Mutating a nanobody against a Streptomyces DUF5133 protein

The starting design is a 119-residue nanobody that rests its three binding loops, CDR1 to CDR3, against the helices of a DUF5133 domain-containing protein from an unclassified Streptomyces. All structures and outcomes here are computed predictions, untested by experiment.

Target: MITPPPQTLRALLARYAEACVRMLEADTAARRRVVQDTAYTLCVATGTCDIKDALAEADRLLAEGRSDASVRRPGAGRDQAGQTLVA

Starting nanobody: QVQLQESGGGLVQAGGSLRLSCAASGSIFGILRKGWYRQAPGKLRELVAAIYIAQDTHYADSVKGRFTISRDNAKNTVYLQMNSLKAEDTAVYYCNALGFISDRVEMYWGQGTQVTVSS

Computed backbone of the complex, before any changes:
Amino acid sequence: MITPPPQTLRALLARYAEACVRMLEADTAARRRVVQDTAYTLCVATGTCDIKDALAEADRLLAEGRSDASVRRPGAGRDQAGQTLVA
Amino acid sequence: QVQLQESGGGLVQAGGSLRLSCAASGSIFGILRKGWYRQAPGKLRELVAAIYIAQDTHYADSVKGRFTISRDNAKNTVYLQMNSLKAEDTAVYYCNALGFISDRVEMYWGQGTQVTVSS
């Protein structure tokens, strides 16, 4: 799994959060599907198996990229091979 | 249970500033987004500003450049700095948080704080 660009991760996180908001405002099959689809996309993008792990990994990747922008290269905490931090 | 408590609202002259605070109590797991909504009488509630788990922010066009959302995770508190206030900013402002309890995503709301901008 390649590490997605930070802008892509931010967009995916925002889409998931907005899908959740819409589903909570009116719970429909279509809105549940969007929540499921955005959660799946985050899992794929972060190399994780469930949404909670995906959120923790996305947060870690973006925090490292932010810190690294002033000191070293973004990216890659490099636990691509396996599961890592769980929130 | 998660509870959100707003503070900092009040009456202010046009052009003035206010800072809203929202403290969370209770356990909320996996905070995805915290935000501020507002609702003027007879209008629909609208999102004003949001800050996501990754710390990026979003603002309604009507407040861009004037309002700033920030957070202090150690205190479970989110802030809205409101500068250059206009009469049209008059509304009840609601803090909200989106996050997990167990395996369910939930949205939590404060009781609201009134902001009144006199012209």
């Amino acid at each position: 799994m390649i590490t997605p660009p930070p802008q892509t991760l931010r967009a995916l996180l925002a889409r998931y959060a907005e899908a959740c908001v819409r589903m909570l405002e009116a719970d429909t099959a279509a809105r549940r599907r969007v929540v499921q689809d955005t959660a799946y996309t985050l899992c794929v993008a972060t190399g994780t198996c469930d949404i909670k792990d995906a959120l923790a990994e996305a947060d870690r990747l973006l925090a490292e990229g932010r810190s690294d922008a002033s000191v070293r290269r973004p990216g890659a905490g490099r636990d691509q091979a396996g599961q890592t931090l769980v929130a | 249970q998660v509870q959100l408590q707003e503070s900092g609202g009040g009456l202010v002259q046009a052009g003035g500033s206010l800072r809203l605070s929202c403290a969370a109590s209770g356990s909320i797991f996996g905070i995805l987004r915290k935000g501020w909504y507002r609702q003027a009488p007879g209008k629909l509630r609208e999102l004003v500003a949001a800050i996501y788990i990754a710390q990026d922010t979003h603002y309604a066009d009507s407040v861009k450049g004037r309002f700033t959302i920030s957070r202090d995770n150690a205190k479970n508190t989110v802030y809205l700095q409101m500068n250059s206030l206009k009469a049209e900013d008059t509304a009840v402002y609601y803090c909200n948080a989106l996050g997990f309890i167990s395996d369910r995503v939930e949205m939590y709301w404060g009781q609201g704080t009134q902001v009144t901008v006199s012209s």

Residues are numbered sequentially along each chain, not by an antibody scheme. The binder's Leu32, Ile53, Leu98 and Phe100 cover a largely nonpolar stretch of the target that includes Leu13, Tyr16, Ala17, Cys20 and Leu55. The binder's Tyr52 hydrogen-bonds to target Glu18, and its Ser102 and Asp103 hold target Lys52. Each round mutates the current lead, meaning the best binder so far, and is compared with it.

1. What happens with glycine in place of both Ala54 and Gln55, and alanine in place of Met107? The first two, in CDR2, graze the target's Leu13, Leu62 and Arg66, while Met107 in CDR3 packs against its Val21. The result is a predicted gain, and this becomes the current lead. The new residues make little contact, and the binder's Leu98 and Phe100 let go of target Cys20 and Ile51 respectively. However, binder Asp56 gains a salt bridge to target Arg10, perhaps because glycines let CDR2 settle differently.

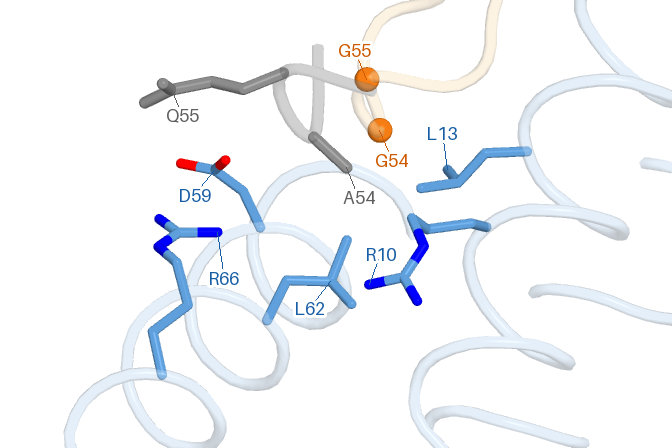
Glycines replacing Ala54 and Gln55 near target Arg10, Leu13, Leu62 and Arg66, with old side chains gray, new ones orange and target residues blue. Dashes in these pictures mark polar contacts in a single prediction; a bond that most other predictions lack is treated as absent in the text.

2. How does leucine do in place of Phe100, a CDR3 residue lying against the target's Lys52 and Leu55? Computed binding goes down. Leucine reaches target Ile51 instead, while the Asp56 salt bridge and binder Ser102's backbone hydrogen bond to target Lys52 disappear. In this design, the ring may help position neighboring contacts.

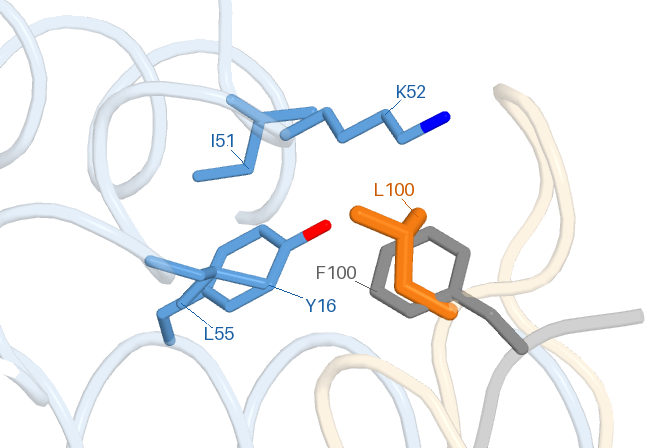
Leucine replacing Phe100, with target Tyr16, Ile51, Lys52 and Leu55.

3. What about phenylalanine in place of both Tyr52 and Ser102, with tryptophan in place of Asp103? Tyr52, in CDR2, packs against the target's Ala14 and Ala17 and bonds to its Glu18; the CDR3 pair holds target Lys52. The predicted loss is large, and no reliable pose emerges. Giving up polar contacts in two loops at once may be too costly.

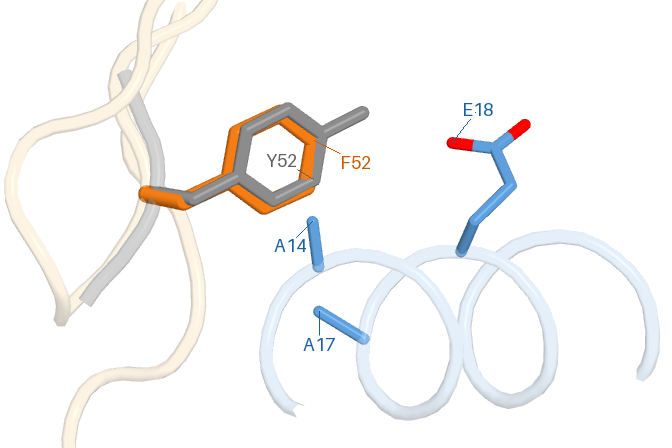
Phenylalanine replacing Tyr52, overlaid on the earlier pose, with target Ala14, Ala17 and Glu18.

4. What follows from valine in place of Leu32, glutamate in place of Ile53 and isoleucine in place of Gly54? Leu32, in CDR1, contacts the target's Tyr16 and Leu55, Ile53 contacts its Leu13, and Gly54 brushes Arg10, Leu13 and Leu62 of the target. The set is predicted to be very damaging, leaving the binder's placement uncertain. Shorter reach at 32, a negative charge near target Asp59 and crowding at 54 could all contribute.

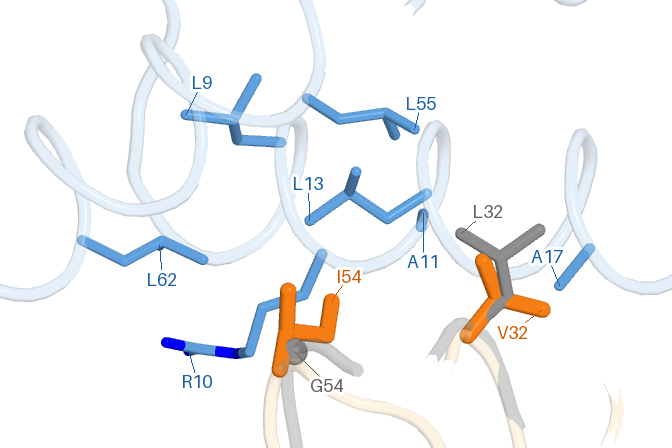
Valine replacing Leu32 and isoleucine replacing Gly54, overlaid on the earlier pose, with target Arg10, Leu13, Leu55 and Leu62.

5. How does the binder fare with phenylalanine in place of Tyr52, lysine in place of Asp103 and glycine in place of Ala107? The old residues respectively bond to target Glu18, pair with target Lys52 and skim target Leu24. Computed binding goes down sharply, with no dependable pose. Lysine at 103 could turn an attraction into a repulsion, though its share cannot be separated.

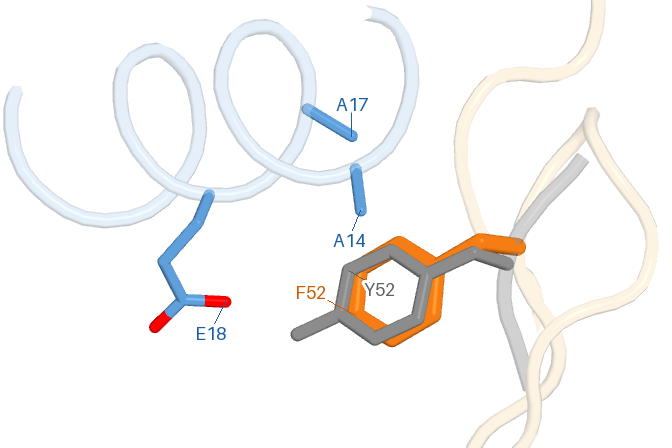
Phenylalanine replacing Tyr52 beside target Ala14, Ala17 and Glu18.

6. What does phenylalanine in place of Tyr52 do alone? The tyrosine rests on the target's Ala14 and Ala17 and hydrogen-bonds to its Glu18. This is a predicted loss, and the pose is uncertain. Only the hydroxyl is removed, so its bond probably helps anchor this design.

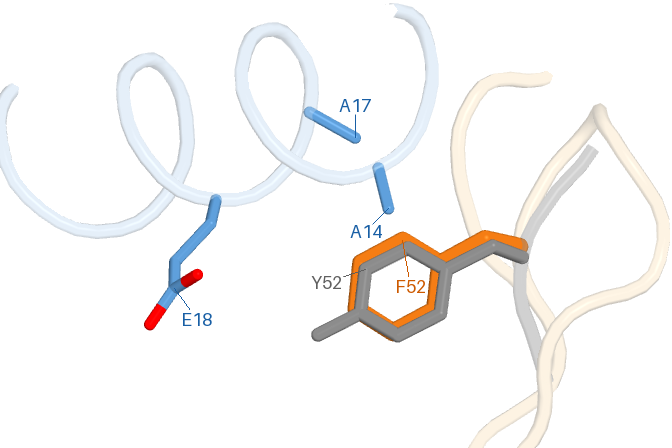
The single mutation of Tyr52 to phenylalanine, with target Ala14, Ala17 and Glu18.

7. What comes of serine in place of Leu32, lysine in place of Asp56 and leucine in place of Phe100? Leu32 and Phe100 share the target's Leu55, and Asp56 in CDR2 pairs with its Arg10. A large predicted loss follows, without a trustworthy pose. The mutations plausibly thin the nonpolar packing while setting two positive charges together.

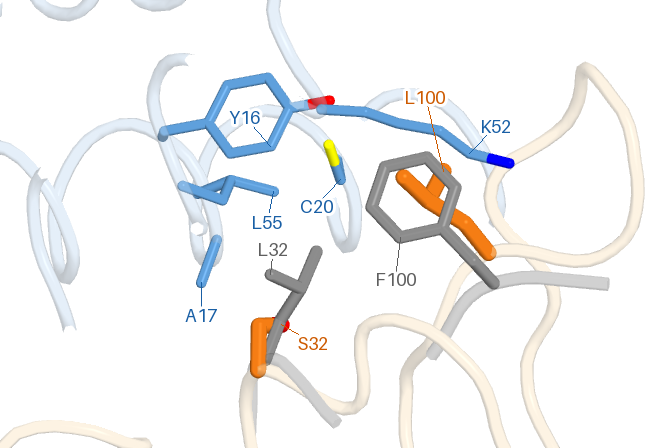
Serine replacing Leu32 and leucine replacing Phe100, overlaid on the earlier pose, with target Tyr16, Lys52 and Leu55.

8. What about phenylalanine in place of Tyr52, arginine in place of Ile53 and leucine in place of Phe100? Tyr52 bonds to target Glu18, Ile53 packs against target Leu13, and Phe100 covers target Lys52 and Leu55. The combination is predicted to be highly advantageous and becomes the current lead. Arg53 lies along target Leu55 and forms a salt bridge with target Asp59. Phe52 packs against the target's Ala14, Ala17 and Glu18, Leu100 meets its Ile51, and binder Asp103 loses its salt bridge. Since the other two mutations each lose ground alone, arginine may tip the balance, but it is never tested separately.

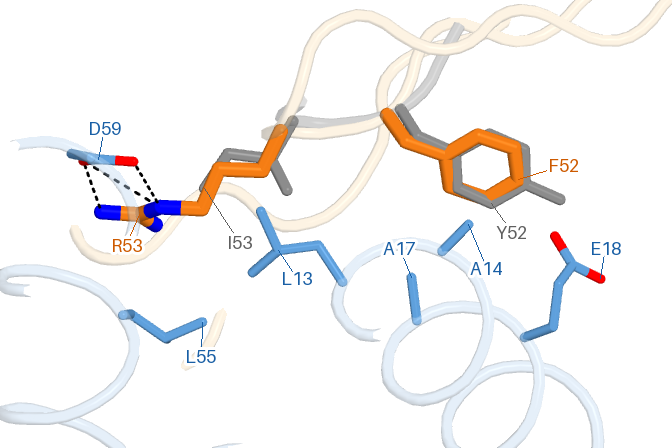
Phenylalanine replacing Tyr52 and arginine replacing Ile53, with target Ala14, Ala17, Glu18, Leu55 and Asp59.

9. What is the effect of asparagine in place of Gly54, which lightly touches the target's Arg10, Leu13 and Leu62? Computed binding goes down steeply, and no convincing pose remains. The loop probably passes too close to the target for a side chain this size, or needs glycine's backbone freedom.

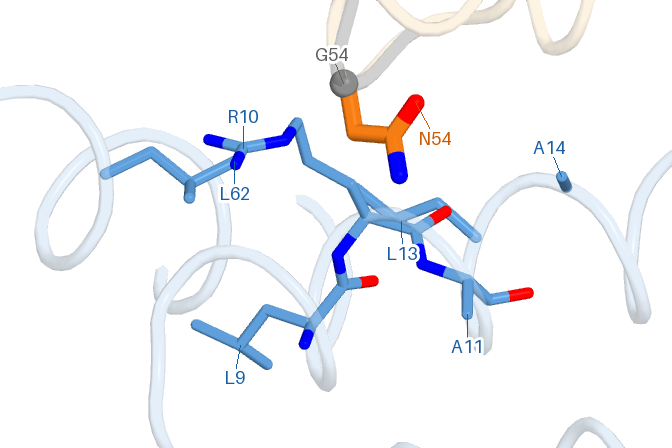
Asparagine replacing Gly54, overlaid on the earlier pose, with target Arg10, Leu13 and Leu62.

10. How does arginine do in place of Phe52, whose ring sits against the target's Ala14, Ala17 and Glu18? It is predicted to be severely damaging, and the binder cannot be placed reliably. Despite the nearby glutamate, a flexible charged chain may be a poor substitute for a flat ring over two alanines.

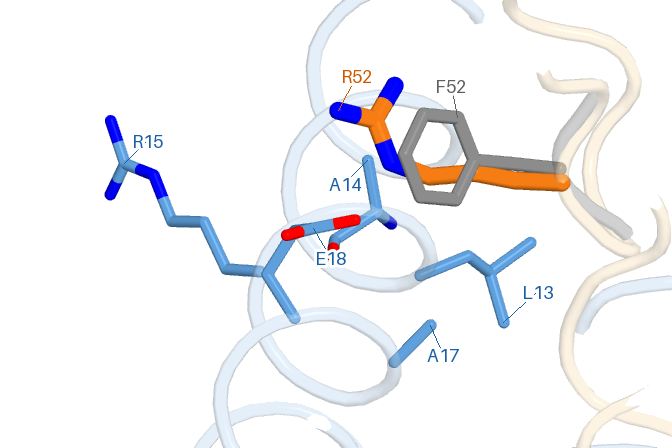
Arginine replacing Phe52, overlaid on the earlier pose, with target Ala14, Ala17 and Glu18.

11. What happens with glycine in place of Arg53, tyrosine in place of Gly54 and histidine in place of Leu98? Arg53 pairs with target Asp59, Gly54 skims target Leu13, and Leu98 in CDR3 packs against target Ala17 and Val21. The predicted loss is heavy and the pose unresolved. A deleted salt bridge, bulk at 54 and a polar ring on a nonpolar patch are all plausible causes.

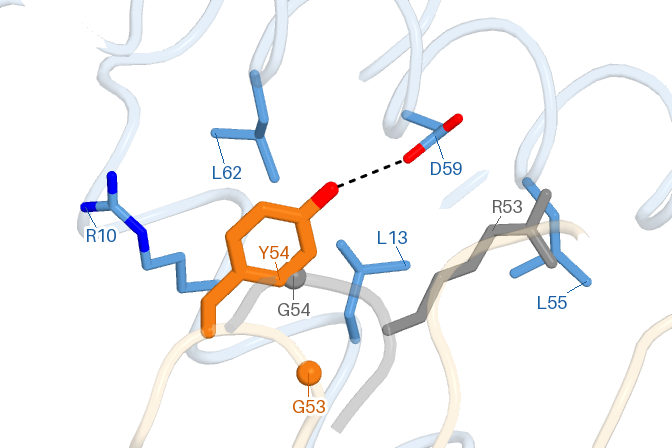
Glycine replacing Arg53 and tyrosine replacing Gly54, with target Arg10, Leu13, Leu55, Asp59 and Leu62.

12. What about asparagine in place of Leu32, serine in place of Arg33 and isoleucine in place of Phe52? Leu32 contacts target Tyr16 and Leu55, neighboring Arg33 forms a salt bridge with target Glu18, and Phe52 covers target Ala14, Ala17 and Glu18. Computed binding goes far down, with no credible pose. Packing and charge pairing probably suffer together.

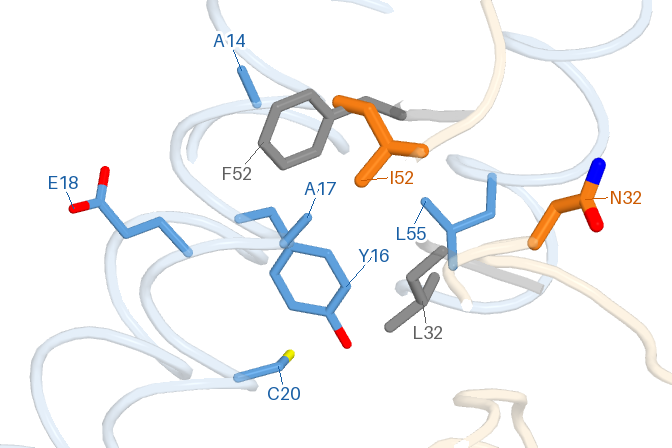
Asparagine replacing Leu32 and isoleucine replacing Phe52, with target Ala14, Tyr16, Ala17, Glu18 and Leu55.

13. What follows from isoleucine in place of Phe52, valine in place of Leu100 and glycine in place of Glu106? Phe52 spans target Ala14, Ala17 and Glu18, Leu100 touches target Ile51, and Glu106 in CDR3 grazes target Leu24. This brings a large predicted loss. The binder shifts: Ile52 keeps only target Ala14, Val100 moves to target Tyr16, and Leu98 picks up target Cys20. The smaller side chains may cover the helices less well.

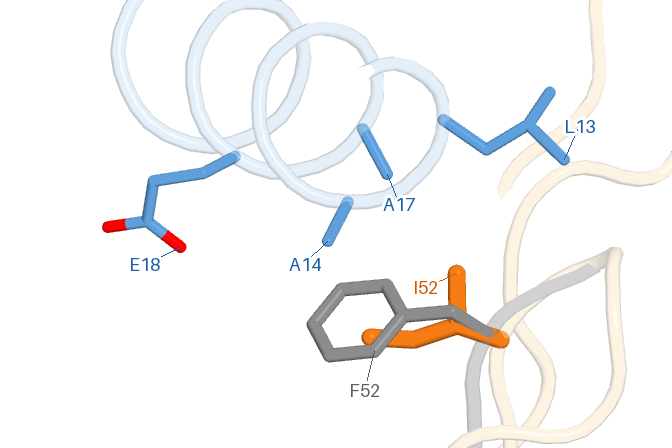
Isoleucine replacing Phe52, with target Leu13, Ala14, Ala17 and Glu18.

14. How does tryptophan fare in place of Leu32, which packs against the target's Tyr16 and Leu55? Computed binding goes up, making this the current lead. Trp32 keeps both contacts and adds target Ala17, likely because its broad ring fills more of this nonpolar surface. The pose shifts, so binder Phe52 trades its earlier partners for target Leu13, binder Arg33 packs against target Ala17, and framework Arg45 forms a salt bridge with target Glu25.

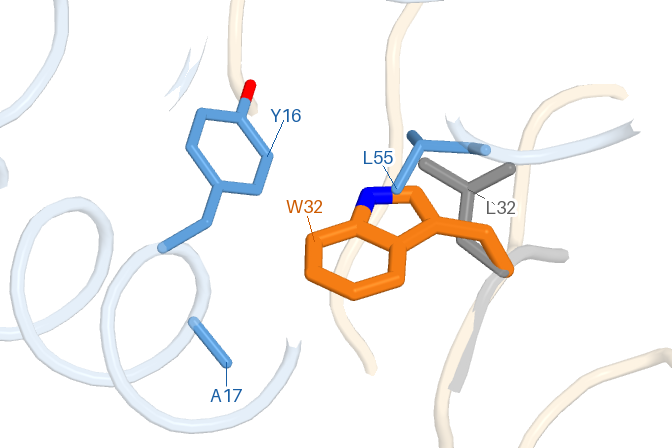
Tryptophan replacing Leu32, with the old binder overlaid on the new pose, beside target Tyr16, Ala17 and Leu55.

15. What comes of phenylalanine in place of both Arg33 and Leu100, with glutamine in place of Gly55? Arg33 rests on target Ala17, Leu100 on target Ile51 and Lys52, and Gly55 just reaches target Arg66. The set is predicted to be damaging. In a shifted pose, Phe33 and Gln55 keep their predecessors' contacts, and Phe100 swaps target Ile51 for Leu55. The binder's Leu47, Phe52 and Asp56 even add packing, so the contacts do not explain the loss.

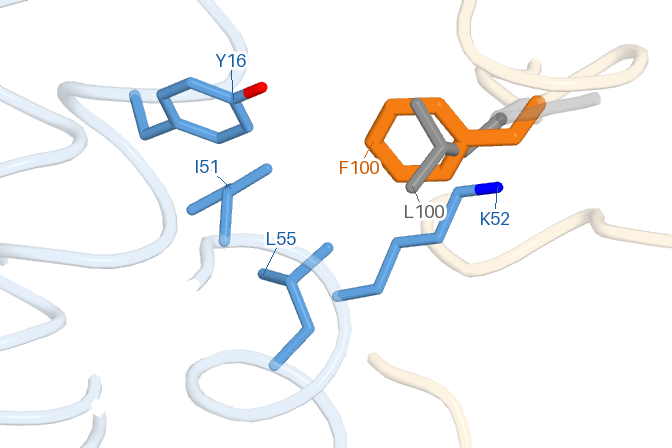
Phenylalanine replacing Leu100, with the old binder overlaid on the new pose, beside target Ile51, Lys52 and Leu55.

16. What does threonine do in place of Glu106, which only grazes the target's Leu24? The mutation is predicted to be tolerated, with essentially no change, so the current lead stays. Thr106 touches as lightly, while a shift brings binder Val105 against target Leu24. This position seems peripheral.

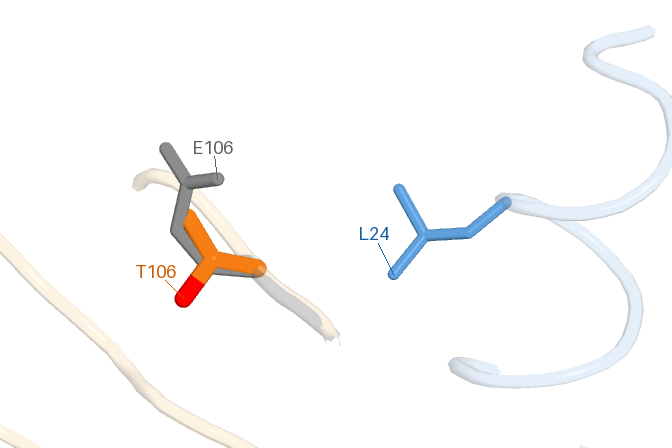
Threonine replacing Glu106 near target Leu24.

The best design is the one from round 14, with a confidently modelled interface and a large predicted gain over the start. It carries Trp32, Phe52, Arg53, Gly54, Gly55, Leu100 and Ala107.

Final nanobody: QVQLQESGGGLVQAGGSLRLSCAASGSIFGIWRKGWYRQAPGKLRELVAAIFRGGDTHYADSVKGRFTISRDNAKNTVYLQMNSLKAEDTAVYYCNALGLISDRVEAYWGQGTQVTVSS

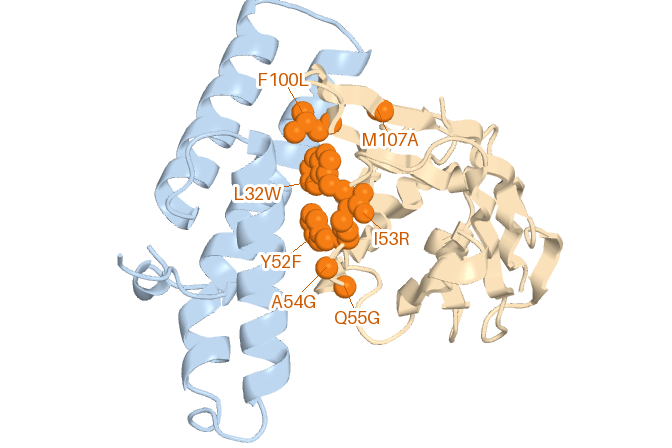
The final complex, with the target pale blue, the binder pale orange and side chains that differ from the start as orange spheres.

For this target, the predictions favor a nonpolar center with charge pairs around it. Binder position 32 does best with tryptophan, covering target Tyr16, Ala17 and Leu55. Position 52 favors an aromatic ring, which ends up on target Leu13. Leu98, Val105 and framework Trp109 cover the target's Ala17, Cys20 and Val21, while Leu100 meets its Ile51 and Lys52. Whether leucine or phenylalanine suits position 100 appears to depend on the other mutations.

Around that center, the models favor glycine at binder position 54, whose backbone hydrogen-bonds to target Asp59 and Arg66. They also favor aspartate at 56, facing target Arg10 and Arg66, and arginine at 45, facing target Glu25. Arg53 arrives with a large predicted gain, although its salt bridge is not among the final contacts.

The clearest things to avoid are asparagine at binder position 54 and arginine at 52. The predictions also disfavor bulky residues at 54, small or polar ones at 32 and a reversed charge at 56, though that evidence comes only from combined mutations.